The surface under discussion is one face of a small, acidic, mostly helical protein: the acyl carrier protein from Actinomycetes. The binder, an antibody Fv made of VH and VL, covers one long helix, the loop leading into it, and short stretches on either side. All the structures and binding effects described here are calculated; none has been measured.

Target sequence: MKVDEELVRILVDDLDLDEAAVRPEHSLEDAGLDSLSIVELSVSLSSQLGVEISEEDLVSAATVGDIDRMVAERRGNGPTRP

Starting Fv: VH: QVQLQQSGPELEKPGASVKISCKASGYTSKRSVSNWVKQSHGKSLEWIGLIFPRNGVPSYNQKFRGKATLTVDKSSSTAYMDLLSLTSEDSAVYFCARMEGNSRSFAYWGSGTPVTVSS VL: DIELTQSPAIMSASPGEKVTMTCSASSSVSELHWYQQKSGTSPKRWIYDTSNLASGVPGRFSGSGSGNSYSLTISSVEAEDDATYYCQQGYLEHATFGSGTKVEIK

Backbone model:
């Protein structure tokens, strides 16, 4: 299963992660996500996609695929979007 | 190593605005995060917010939403904080500080910008 | 928000004495940081990620702790250690600071 294109753009272009490492089965460490990049990801999701996911929820994710699922759920279950 | 140079002291009247600058020099990591911290006289440190110099995206402590606005000028490696609608409660020393690498600590600090709001 | 409570607020010590100050968090954190601030100057990172000494920090300083209880120890204080020490955390939410421990050397 592929990671959403908008999420990949944020991870690769904004966070400057290696595109080859951004795969749904990869752990956050294998993708190159660290403490500061998690902060940047949370802020970028809010500012660029209007998706509110806390740092606490992001660090609970085991893989990039888990993050992708969180983003999809918030977009699908986000009745407060304008 | 990073050096942070802040603009000089400000003396302002209530209701005015002030813009504080923080220029970075030296090598920074790609995930450098600029932060602003308030220290009122005789009191502890308060985190105001952060901004990513690379893309200019800010995030604020809720207490400072509407009071502080954070921006960056990527070409000059300078971060800015605007303080709006000043009151005497805004009198403090304001520091810029940097998170670097894989740590949530503030590795580098500016010299501080005193702001005094007089009636 | 996580509150950080530092103790003591003020302490006095003579050169050569061992001093210990504490920082208690209202909720468990994974790591804690310490800053030294001398009057009229900016804070300096002193200890980060609980126990790592920042560059240039003398070996007489040490940090320890886990969960919600952390400490900074100076094994044998010197006159230059006269300062206020702040703890800080950035876990999960935005950064918060303790109220400080002022160390006065006599």
């Amino acid at each position: 299963m592929k990671v959403d294109e908008e999420l990949v753009r944020i991870l690769v272009d904004d966070l400057d992660l290696d595109e080859a490492a951004v795969r749904p089965e990869h752990s956050l460490e294998d993708a190159g996500l660290d403490s500061l990049s998690i902060v940047e990801l949370s802020v970028s999701l809010s500012s660029q996609l209007g998706v509110e996911i806390s740092e606490e929820d992001l660090v609970s994710a085991a893989t990039v695929g888990d993050i992708d699922r969180m983003v999809a759920e918030r977009r699908g279950n986000g009745p407060t979007r304008p | 190593q990073v050096q942070l140079q802040q603009s000089g002291p400000e003396l302002e009247k209530p209701g005015a605005s002030v813009k504080i600058s923080c220029k970075a020099s030296g090598y920074t990591s790609k995930r450098s995060v600029s932060n602003w911290v308030k220290q009122s006289h005789g009191k502890s440190l308060e985190w105001i917010g952060l901004i990513f110099p690379r893309n200019g995206v800010p995030s604020y402590n809720q207490k400072f939403r509407g009071k502080a606005t954070l921006t960056v000028d990527k070409s000059s490696s300078t971060a800015y904080m605007d303080l709006l609608s000043l009151t005497s409660e805004d009198s403090a020393v304001y520091f810029c500080a940097r998170m670097e690498g894989n740590s949530r600590s503030f590795a580098y600090w500016g010299s501080g910008t005193p702001v005094t709001v007089s009636s | 928000d996580i509150e950080l409570t530092q103790s003591p607020a003020i302490m006095s010590a003579s050169p050569g004495e061992k001093v210990t100050m504490t920082c208690s968090a209202s909720s468990s954190v994974s790591e804690l940081h310490w800053y030294q601030q001398k009057s009229g100057t900016s804070p300096k990172r002193w200890i980060y990620d609980t126990s790592n000494l920042a560059s240039g920090v003398p070996g007489r300083f040490s940090g320890s702790g886990s969960g919600n209880s952390y400490s900074l120890t100076i094994s044998s204080v010197e006159a230059e250690d006269d300062a206020t020490y702040y703890c800080q955390q950035g876990y999960l939410e935005h950064a918060t600071f303790g109220s400080g421990t002022k160390v006065e050397i006599k």

Residues are numbered sequentially along each chain. The long helix begins near the target's Ser35, the serine that carries the phosphopantetheine arm in this protein family. Leu36, Val39 and Val43 give the helix a greasy stripe. Around it sit acids: Asp13, Asp14 and Asp16 on one side, Asp34 and Glu40 nearer the middle, Glu52 and Glu55 on the other side.

In the starting model VH does most of the work. Lys30 pairs with the target's Asp16, Arg31 and Arg54 hydrogen-bond to target backbone, Phe52 lies over Val39, Glu40 and Val43, and Arg104 reaches Ser35, Val39 and Glu55. VL adds mainly Leu92, against the target's Glu56. This design is the first incumbent.

## Trial 1: VH Glu100Pro

Glu100 sits in CDR-H3, where it makes only slight contact with the target's Leu36. The mutation is Glu100Pro.

The variant is less likely to bind, by the model, and the incumbent stays. The prediction no longer settles on a trustworthy placement, so there are no new contacts to read. The lost contact is too small to explain this; proline's stiff backbone may disturb the loop.

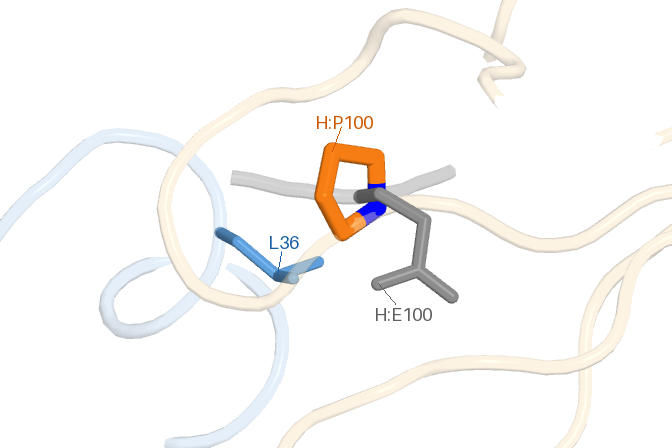
VH Glu100Pro near the target's Leu36, with the old side chain in gray, the new one in orange and the target in blue. Each close-up shows one of several predicted models, with close polar atoms joined by dashes; the description keeps to bonds found in a majority of the models.

## Trial 2: VH Met99Phe

One residue earlier in CDR-H3, Met99 packs against the target's Leu36. Met99Phe exchanges a flexible hydrophobic side chain for a rigid aromatic one.

By the score, the variant is inferior to the incumbent, which is kept. Again the model cannot place the complex with confidence. Both side chains are hydrophobic, so the likelier problem is the shape and stiffness of the ring.

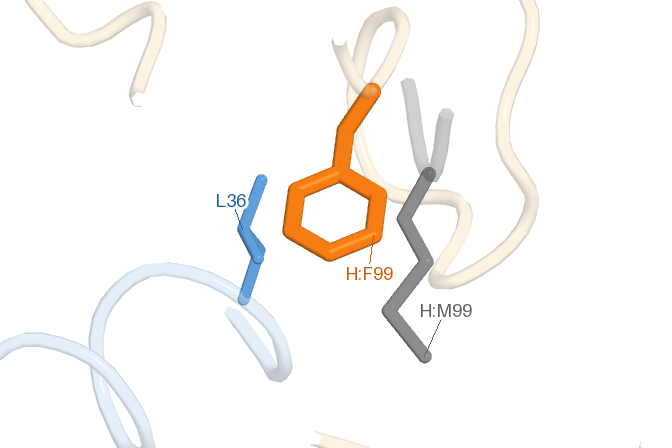
VH Met99Phe beside the target's Leu36.

## Trial 3: VH Arg31Phe, Phe52His, Pro58Ile; VL Leu92Tyr

Four mutations arrive together. In CDR-H1, Arg31 hydrogen-bonds to the backbone of the target's Leu15 and packs on Ser37. In CDR-H2, Phe52 covers Val39, Glu40 and Val43, while Pro58 only grazes Val43. In CDR-L3, Leu92 packs on Glu56.

The set is predicted to be deleterious, and the incumbent is unchanged. No reliable interface emerges for any of the four new residues. Losing a positive charge at 31 and a large hydrophobic surface at 52 could both hurt, but the trial cannot divide the blame.

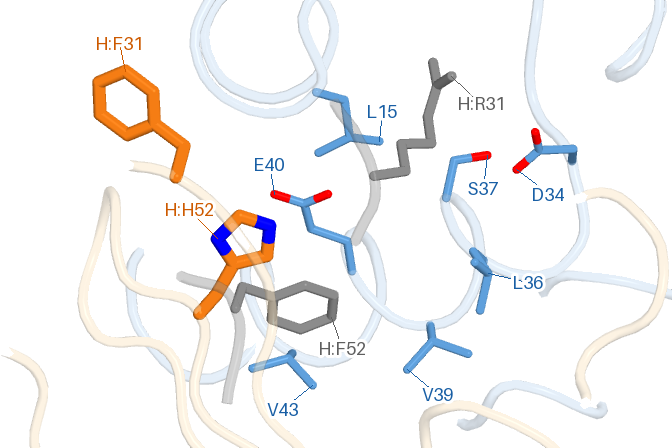
VH Arg31Phe and Phe52His laid onto the earlier design's pose, near the target's Leu15, Ser37, Val39 and Val43.

## Trial 4: VH Arg31Gly, Arg54Tyr, Ser103Phe; VL Glu93Thr

Arg31 has the contacts just described. Arg54, in CDR-H2, hydrogen-bonds to the backbone of the target's Asp14. Ser103 in CDR-H3 and Glu93 in CDR-L3 make only marginal contact, with Leu36 and Glu55 respectively.

Against the incumbent, this combination is less likely to bind, by the model, and is dropped. Its pose is too uncertain to interpret. Two arginines facing an acidic surface disappear at once, a plausible cost, though the other two mutations may contribute.

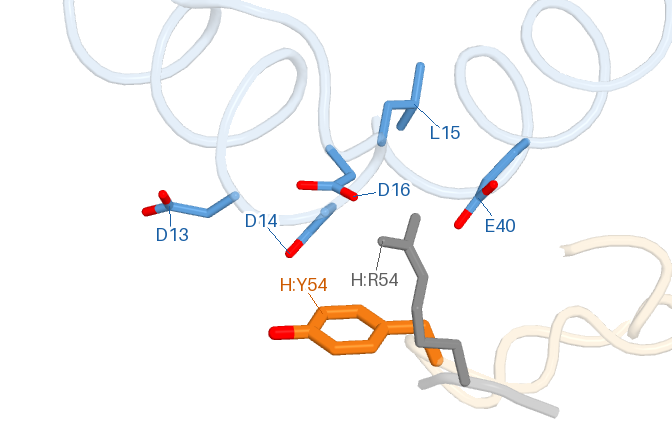
VH Arg54Tyr laid onto the earlier design's pose, near the target's Asp13, Asp14 and Asp16.

## Trial 5: VH Arg31Lys

Now Arg31 changes alone, to lysine. The old residue still has its hydrogen bond to the backbone of the target's Leu15 and its packing on Ser37.

The mutation is predicted to be neutral, so the incumbent keeps its arginine. Lys31 forms a salt bridge with the target's Asp34 in place of the arginine's contacts. A positive charge next to acids is probably what the two side chains share.

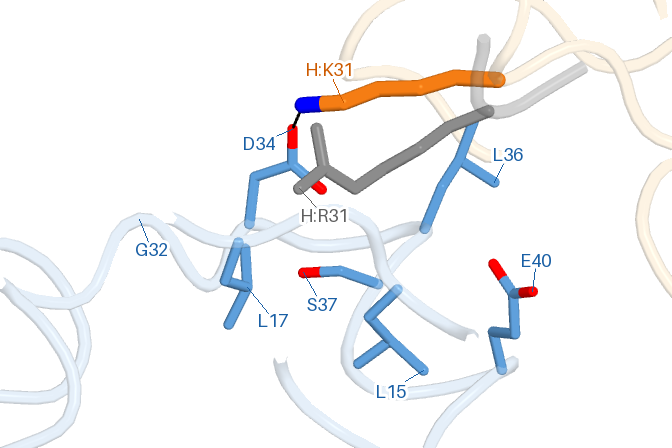
VH Arg31Lys among the target's Leu15, Asp34, Ser37 and Glu40.

## Trial 6: VH Arg31Thr

The same arginine, with the same contacts to the target's Leu15 and Ser37, is replaced by threonine, which is shorter, polar and uncharged.

This one is inferior by the score, and the incumbent remains. The model offers no dependable placement. Since lysine is tolerated here and threonine is not, the missing charge and reach are the likely reason.

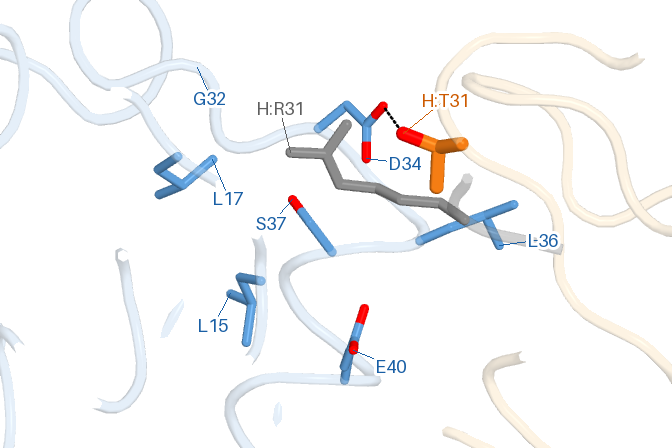
VH Arg31Thr among the target's Leu15, Asp34, Ser37 and Glu40.

## Trial 7: VH Pro58Lys, Met99Glu, Ser103Arg; VL Leu92Gln

Two of the old residues pack firmly: Met99 on the target's Leu36, and VL Leu92 on Glu56. The other two, Pro58 and Ser103, lightly touch Val43 and Leu36.

The group is predicted to be deleterious, and none of it is carried forward. Contacts cannot be read with any confidence. Putting a charged glutamate where Met99 met a leucine is an obvious suspect, but it is not tested on its own.

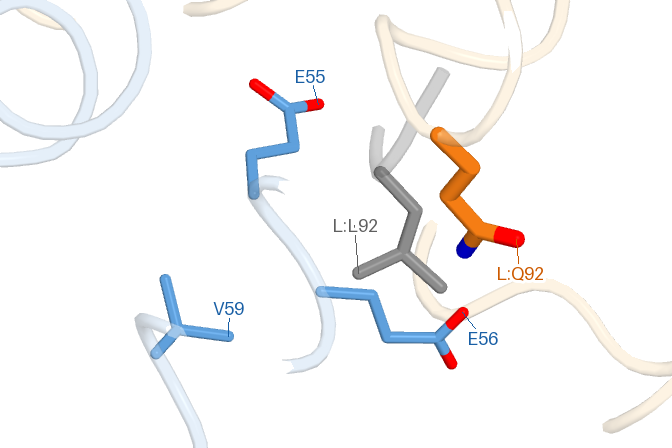
VL Leu92Gln near the target's Glu55, Glu56 and Val59.

## Trial 8: VH Val57Leu

Val57, in CDR-H2, packs on the target's Val43. Val57Leu keeps the side chain hydrophobic and makes it slightly larger.

The variant is superior by the score and becomes the incumbent, so Leu57 is carried forward. Leu57 now packs on the target's Ser44, and nearby VH Asn55 gains a hydrogen bond to Glu40. The extra length probably lets the side chain cover a different part of the helix.

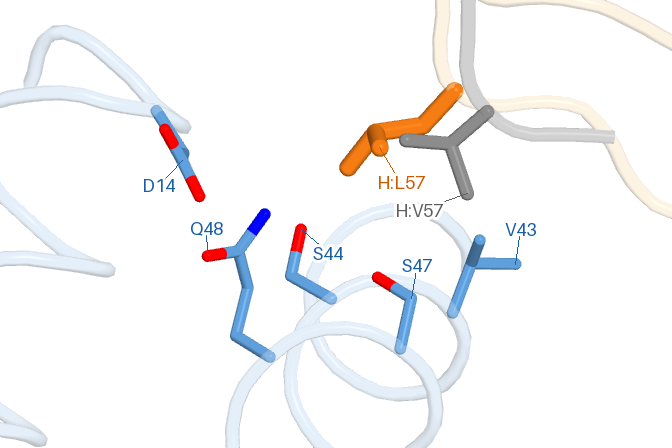
VH Val57Leu over the target's Val43, Ser44, Ser47 and Gln48.

## Trial 9: VH Arg31Trp, Gly101Glu, Arg104Pro; VL Leu92Phe

In the new incumbent, Arg31 holds the backbone of the target's Leu15, packs on Leu36 and Ser37, and forms a salt bridge with Glu40. Arg104 hydrogen-bonds to Ser35 and its backbone, packs on Val39 and pairs with Glu55. Gly101 and VL Leu92 only brush Leu36 and Glu55.

With all four mutations, the design is less likely to bind, by the model, and the incumbent holds. Nothing about the new interface is reliably placed. Both arginines lose their charge while a new acid appears, which suits an acidic target poorly, though the individual effects stay tangled.

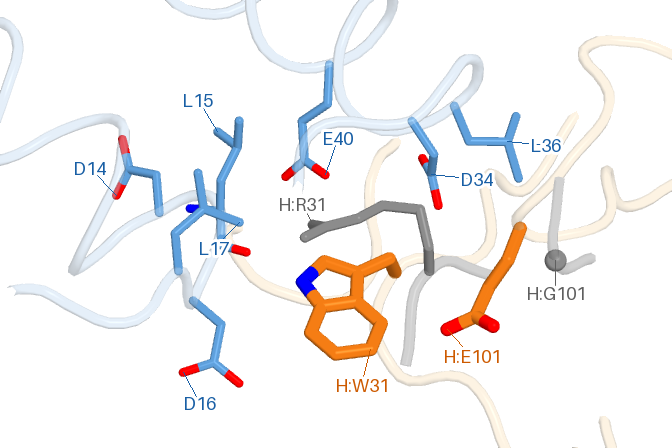
VH Arg31Trp and Gly101Glu near the target's Leu15, Asp34, Leu36 and Glu40.

## Trial 10: VH Val33Ala, Arg54Lys; VL Tyr91Ser, Glu93Lys

Arg54 hydrogen-bonds to the backbone of the target's Asp14 and packs on Leu15. The other three have weak contacts: VH Val33 with Leu36, VL Tyr91 with Glu55, and VL Glu93 with Ser42 and Glu55.

Together these mutations are superior by the score, by a large margin, and all four join the incumbent. VH Lys54 packs on the target's Asp14 and Asp16 and forms a salt bridge with Asp16. VL Lys93 packs on Ser42 and Val43 and pairs with Glu52. Ala33 and Ser91 still touch only lightly.

Elsewhere, VH Phe52 adds packing on Leu36, VH Leu57 adds Ser47, and VL Glu31 gains a hydrogen bond to Ser35; VH Asn55 loses Glu40. The new lysine–acid pairs are a sensible explanation, especially where VL Glu93 had faced another acid, but the gain belongs to the group.

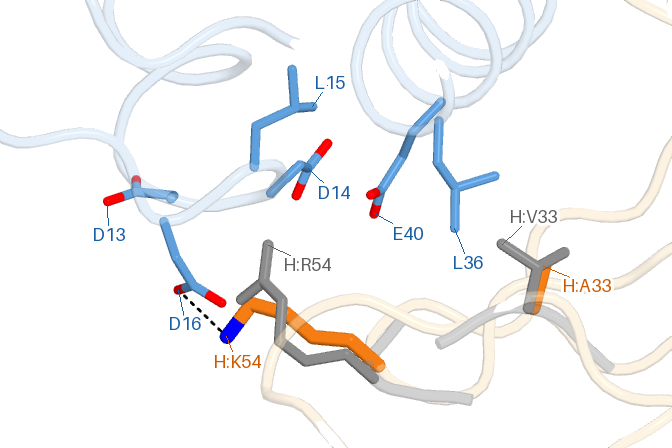
VH Arg54Lys and Val33Ala near the target's Asp14, Asp16 and Leu36.

## Trial 11: VH Arg104Leu

Arg104 hydrogen-bonds to the target's Ser35 and its backbone, packs on Ser35 and Val39, and forms a salt bridge with Glu55. Here leucine replaces it, with no other change.

The mutation is predicted to be deleterious, leaving the incumbent in place. Leu104 does pack, on the target's Ser35, Leu36 and Val39, but the polar contacts are gone, and VL Leu92 loses its packing on Leu58. Hydrophobic contact alone seems not to replace the arginine's charge and hydrogen bonding.

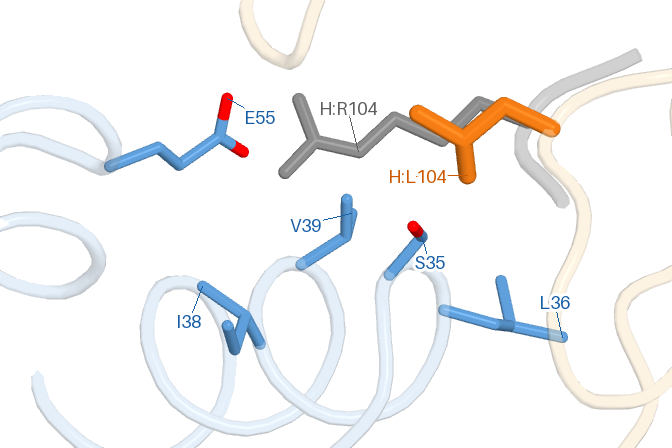
VH Arg104Leu beside the target's Ser35, Val39 and Glu55.

## Trial 12: VL Glu31Ser

Glu31, in CDR-L1, hydrogen-bonds to the target's Ser35. Glu31Ser leaves a short, uncharged side chain.

By the model, the variant is much less likely to bind than the incumbent, which stands. Ser31 has no lasting contact with the target. VH Arg104 also loses its side-chain hydrogen bond to Ser35 and its packing on Val39, and VL Leu92 leaves Ser42. Serine is probably too short, and it lacks the charge.

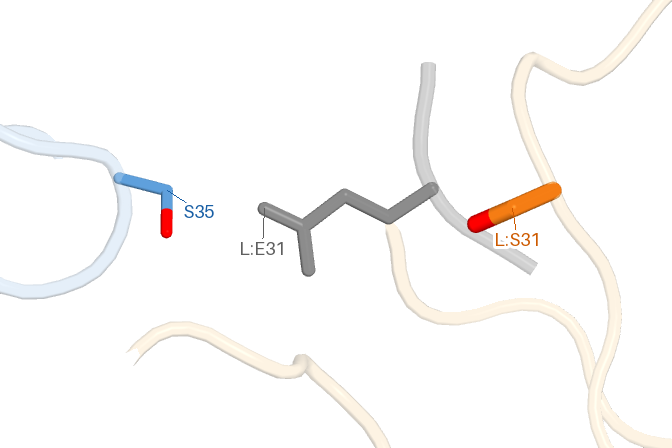
VL Glu31Ser facing the target's Ser35.

## Trial 13: VL Glu31Gln

Glutamine now takes the place of the same glutamate and its hydrogen bond to the target's Ser35. It nearly matches glutamate in size but carries no charge.

The result is far inferior by the score, and Glu31 remains in the incumbent. Gln31 keeps no stable contact with the target. With size nearly matched, the negative charge looks important, although the contacts do not show why the drop is so large.

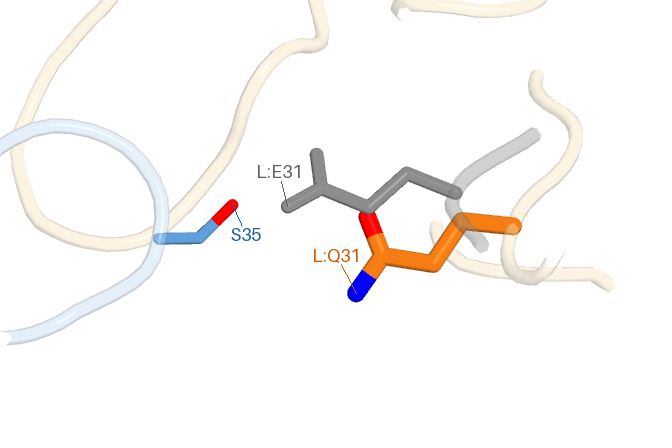
VL Glu31Gln facing the target's Ser35.

## Trial 14: VL Gly90Leu

Gly90, in CDR-L3, has no side chain to offer and lies only lightly against the target's Glu55. The mutation is Gly90Leu.

It is predicted to be beneficial, and Leu90 enters the incumbent. The new side chain packs on the target's Val39, and VH Asn55 gains a hydrogen bond to Asp14. There are losses too: VH Arg104 no longer packs on Ser35, nor VL Leu92 on Ile38 and Ser42. Hydrophobic contact with Val39 is the likely benefit.

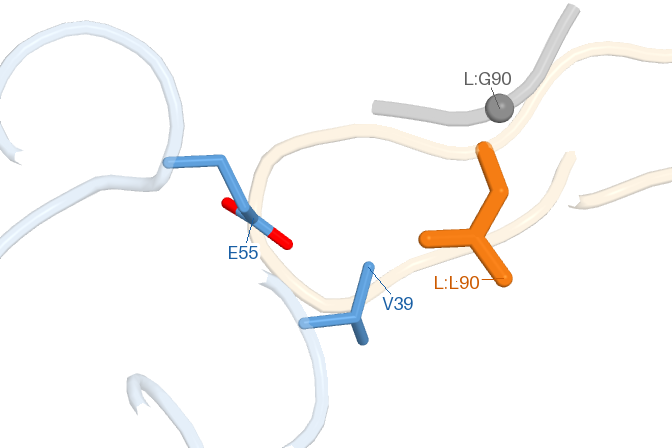
VL Gly90Leu near the target's Val39 and Glu55.

## Trial 15: VL Leu92Asn

In this incumbent, VL Leu92 uses its own backbone to hydrogen-bond to the target's Glu55. Leu92Asn puts a polar side chain at the same place.

The variant is more likely to bind, by the model, and Asn92 is carried forward. The backbone hydrogen bond survives, and the asparagine side chain adds one to the backbone of Glu55. A polar side chain probably suits this spot better than a greasy one.

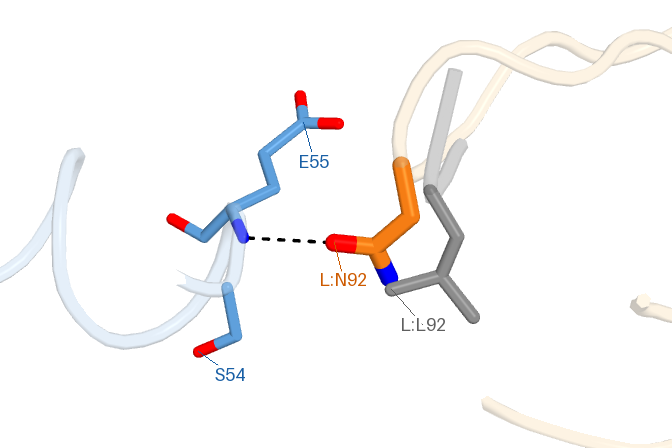
VL Leu92Asn beside the target's Ser54 and Glu55.

## Trial 16: VH Arg31Ile, Lys54Asn, Gly101Asn, Arg104Ala

Arg31 now bonds to the backbone of the target's Leu15, pairs with Asp34 and Glu40, and packs on Leu36 and Ser37. Lys54 bonds to the backbone of Asp13, packs on Asp14 and Asp16, and pairs with Asp16. Arg104 keeps its hydrogen bonds to Ser35 and its backbone, its packing on Val39 and its salt bridge with Glu55. Gly101 barely meets Leu36.

The combination is predicted to be strongly deleterious, and the incumbent survives. Ile31 packs on the target's Leu15 and Asp16, Asn54 bonds to the backbone of Asp14, and Asn101 and Ala104 make slight contacts. VL Lys93 gains a backbone hydrogen bond to Glu55, while VL Asn92 loses its side-chain one. Three positive charges vanish together, the likeliest common cause.

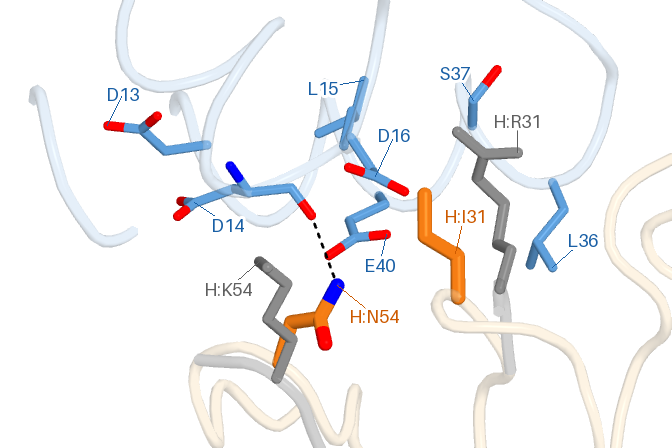
VH Arg31Ile and Lys54Asn near the target's Asp14, Leu15, Asp16 and Glu40.

## Trial 17: VH Arg31Gln, Phe52Thr, Leu57Arg, Ser103Pro

Arg31 has the contacts listed in the previous trial. Phe52 covers the target's Leu36, Val39, Glu40 and Val43, Leu57 packs on Ser44, Ser47 and Gln48, and Ser103 touches Leu36 slightly.

This set is far inferior by the score, and the incumbent stays as it is. The model finds no interface it can stand behind. A charge and two hydrophobic surfaces are lost together, which may explain the drop without showing which loss matters most.

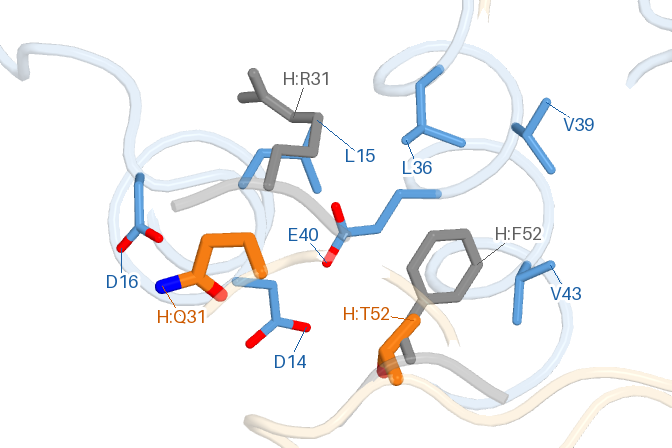
VH Arg31Gln and Phe52Thr laid onto the earlier design's pose, near the target's Leu15, Leu36, Val39 and Val43.

## The design that stands

The overall best is the incumbent from trial 15. It differs from the start by Val33Ala, Arg54Lys and Val57Leu in VH, and Gly90Leu, Tyr91Ser, Leu92Asn and Glu93Lys in VL. The model predicts it to be far more likely to bind than the starting Fv, with a confidently placed interface.

Final Fv: VH: QVQLQQSGPELEKPGASVKISCKASGYTSKRSASNWVKQSHGKSLEWIGLIFPKNGLPSYNQKFRGKATLTVDKSSSTAYMDLLSLTSEDSAVYFCARMEGNSRSFAYWGSGTPVTVSS VL: DIELTQSPAIMSASPGEKVTMTCSASSSVSELHWYQQKSGTSPKRWIYDTSNLASGVPGRFSGSGSGNSYSLTISSVEAEDDATYYCQQLSNKHATFGSGTKVEIK

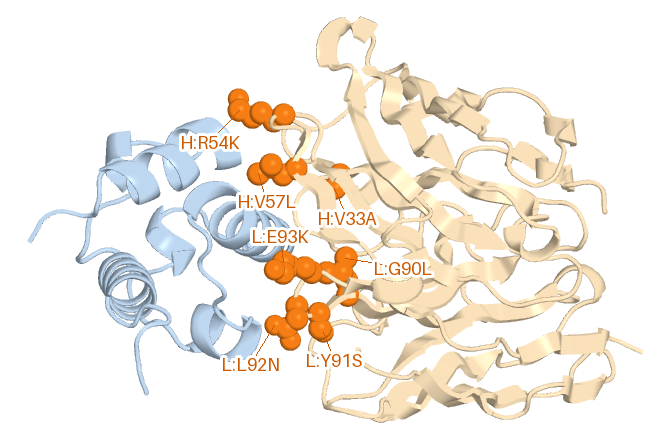
The whole final complex, with the target in pale blue, the binder in pale orange and the side chains that differ from the start as orange spheres.

## What this target wants from a binder

The predictions favor positive charge against the acidic rim. At VH 31, arginine and lysine score alike, threonine alone is worse, and every other replacement sits in a losing group. VH 104 favors arginine: leucine packs but still loses. Lysines at VH 54 and VL 93 look well matched to the target's Asp16 and Glu52, though they arrive together with two other mutations.

One negative charge also matters. VL Glu31, near the target's Ser35, tolerates neither serine nor glutamine.

Along the helix, the predictions favor hydrophobic side chains of the right shape: leucine at VH 57 and VL 90, and methionine rather than phenylalanine at VH 99. Phenylalanine at VH 52 appears useful, but its replacements are tested only in groups. At VL 92, asparagine beats leucine by reaching the backbone of Glu55.

What to avoid, then, is stripping the arginines from VH 31 and 104, neutralizing VL Glu31, or placing proline at VH 100, even though that residue hardly touches the target.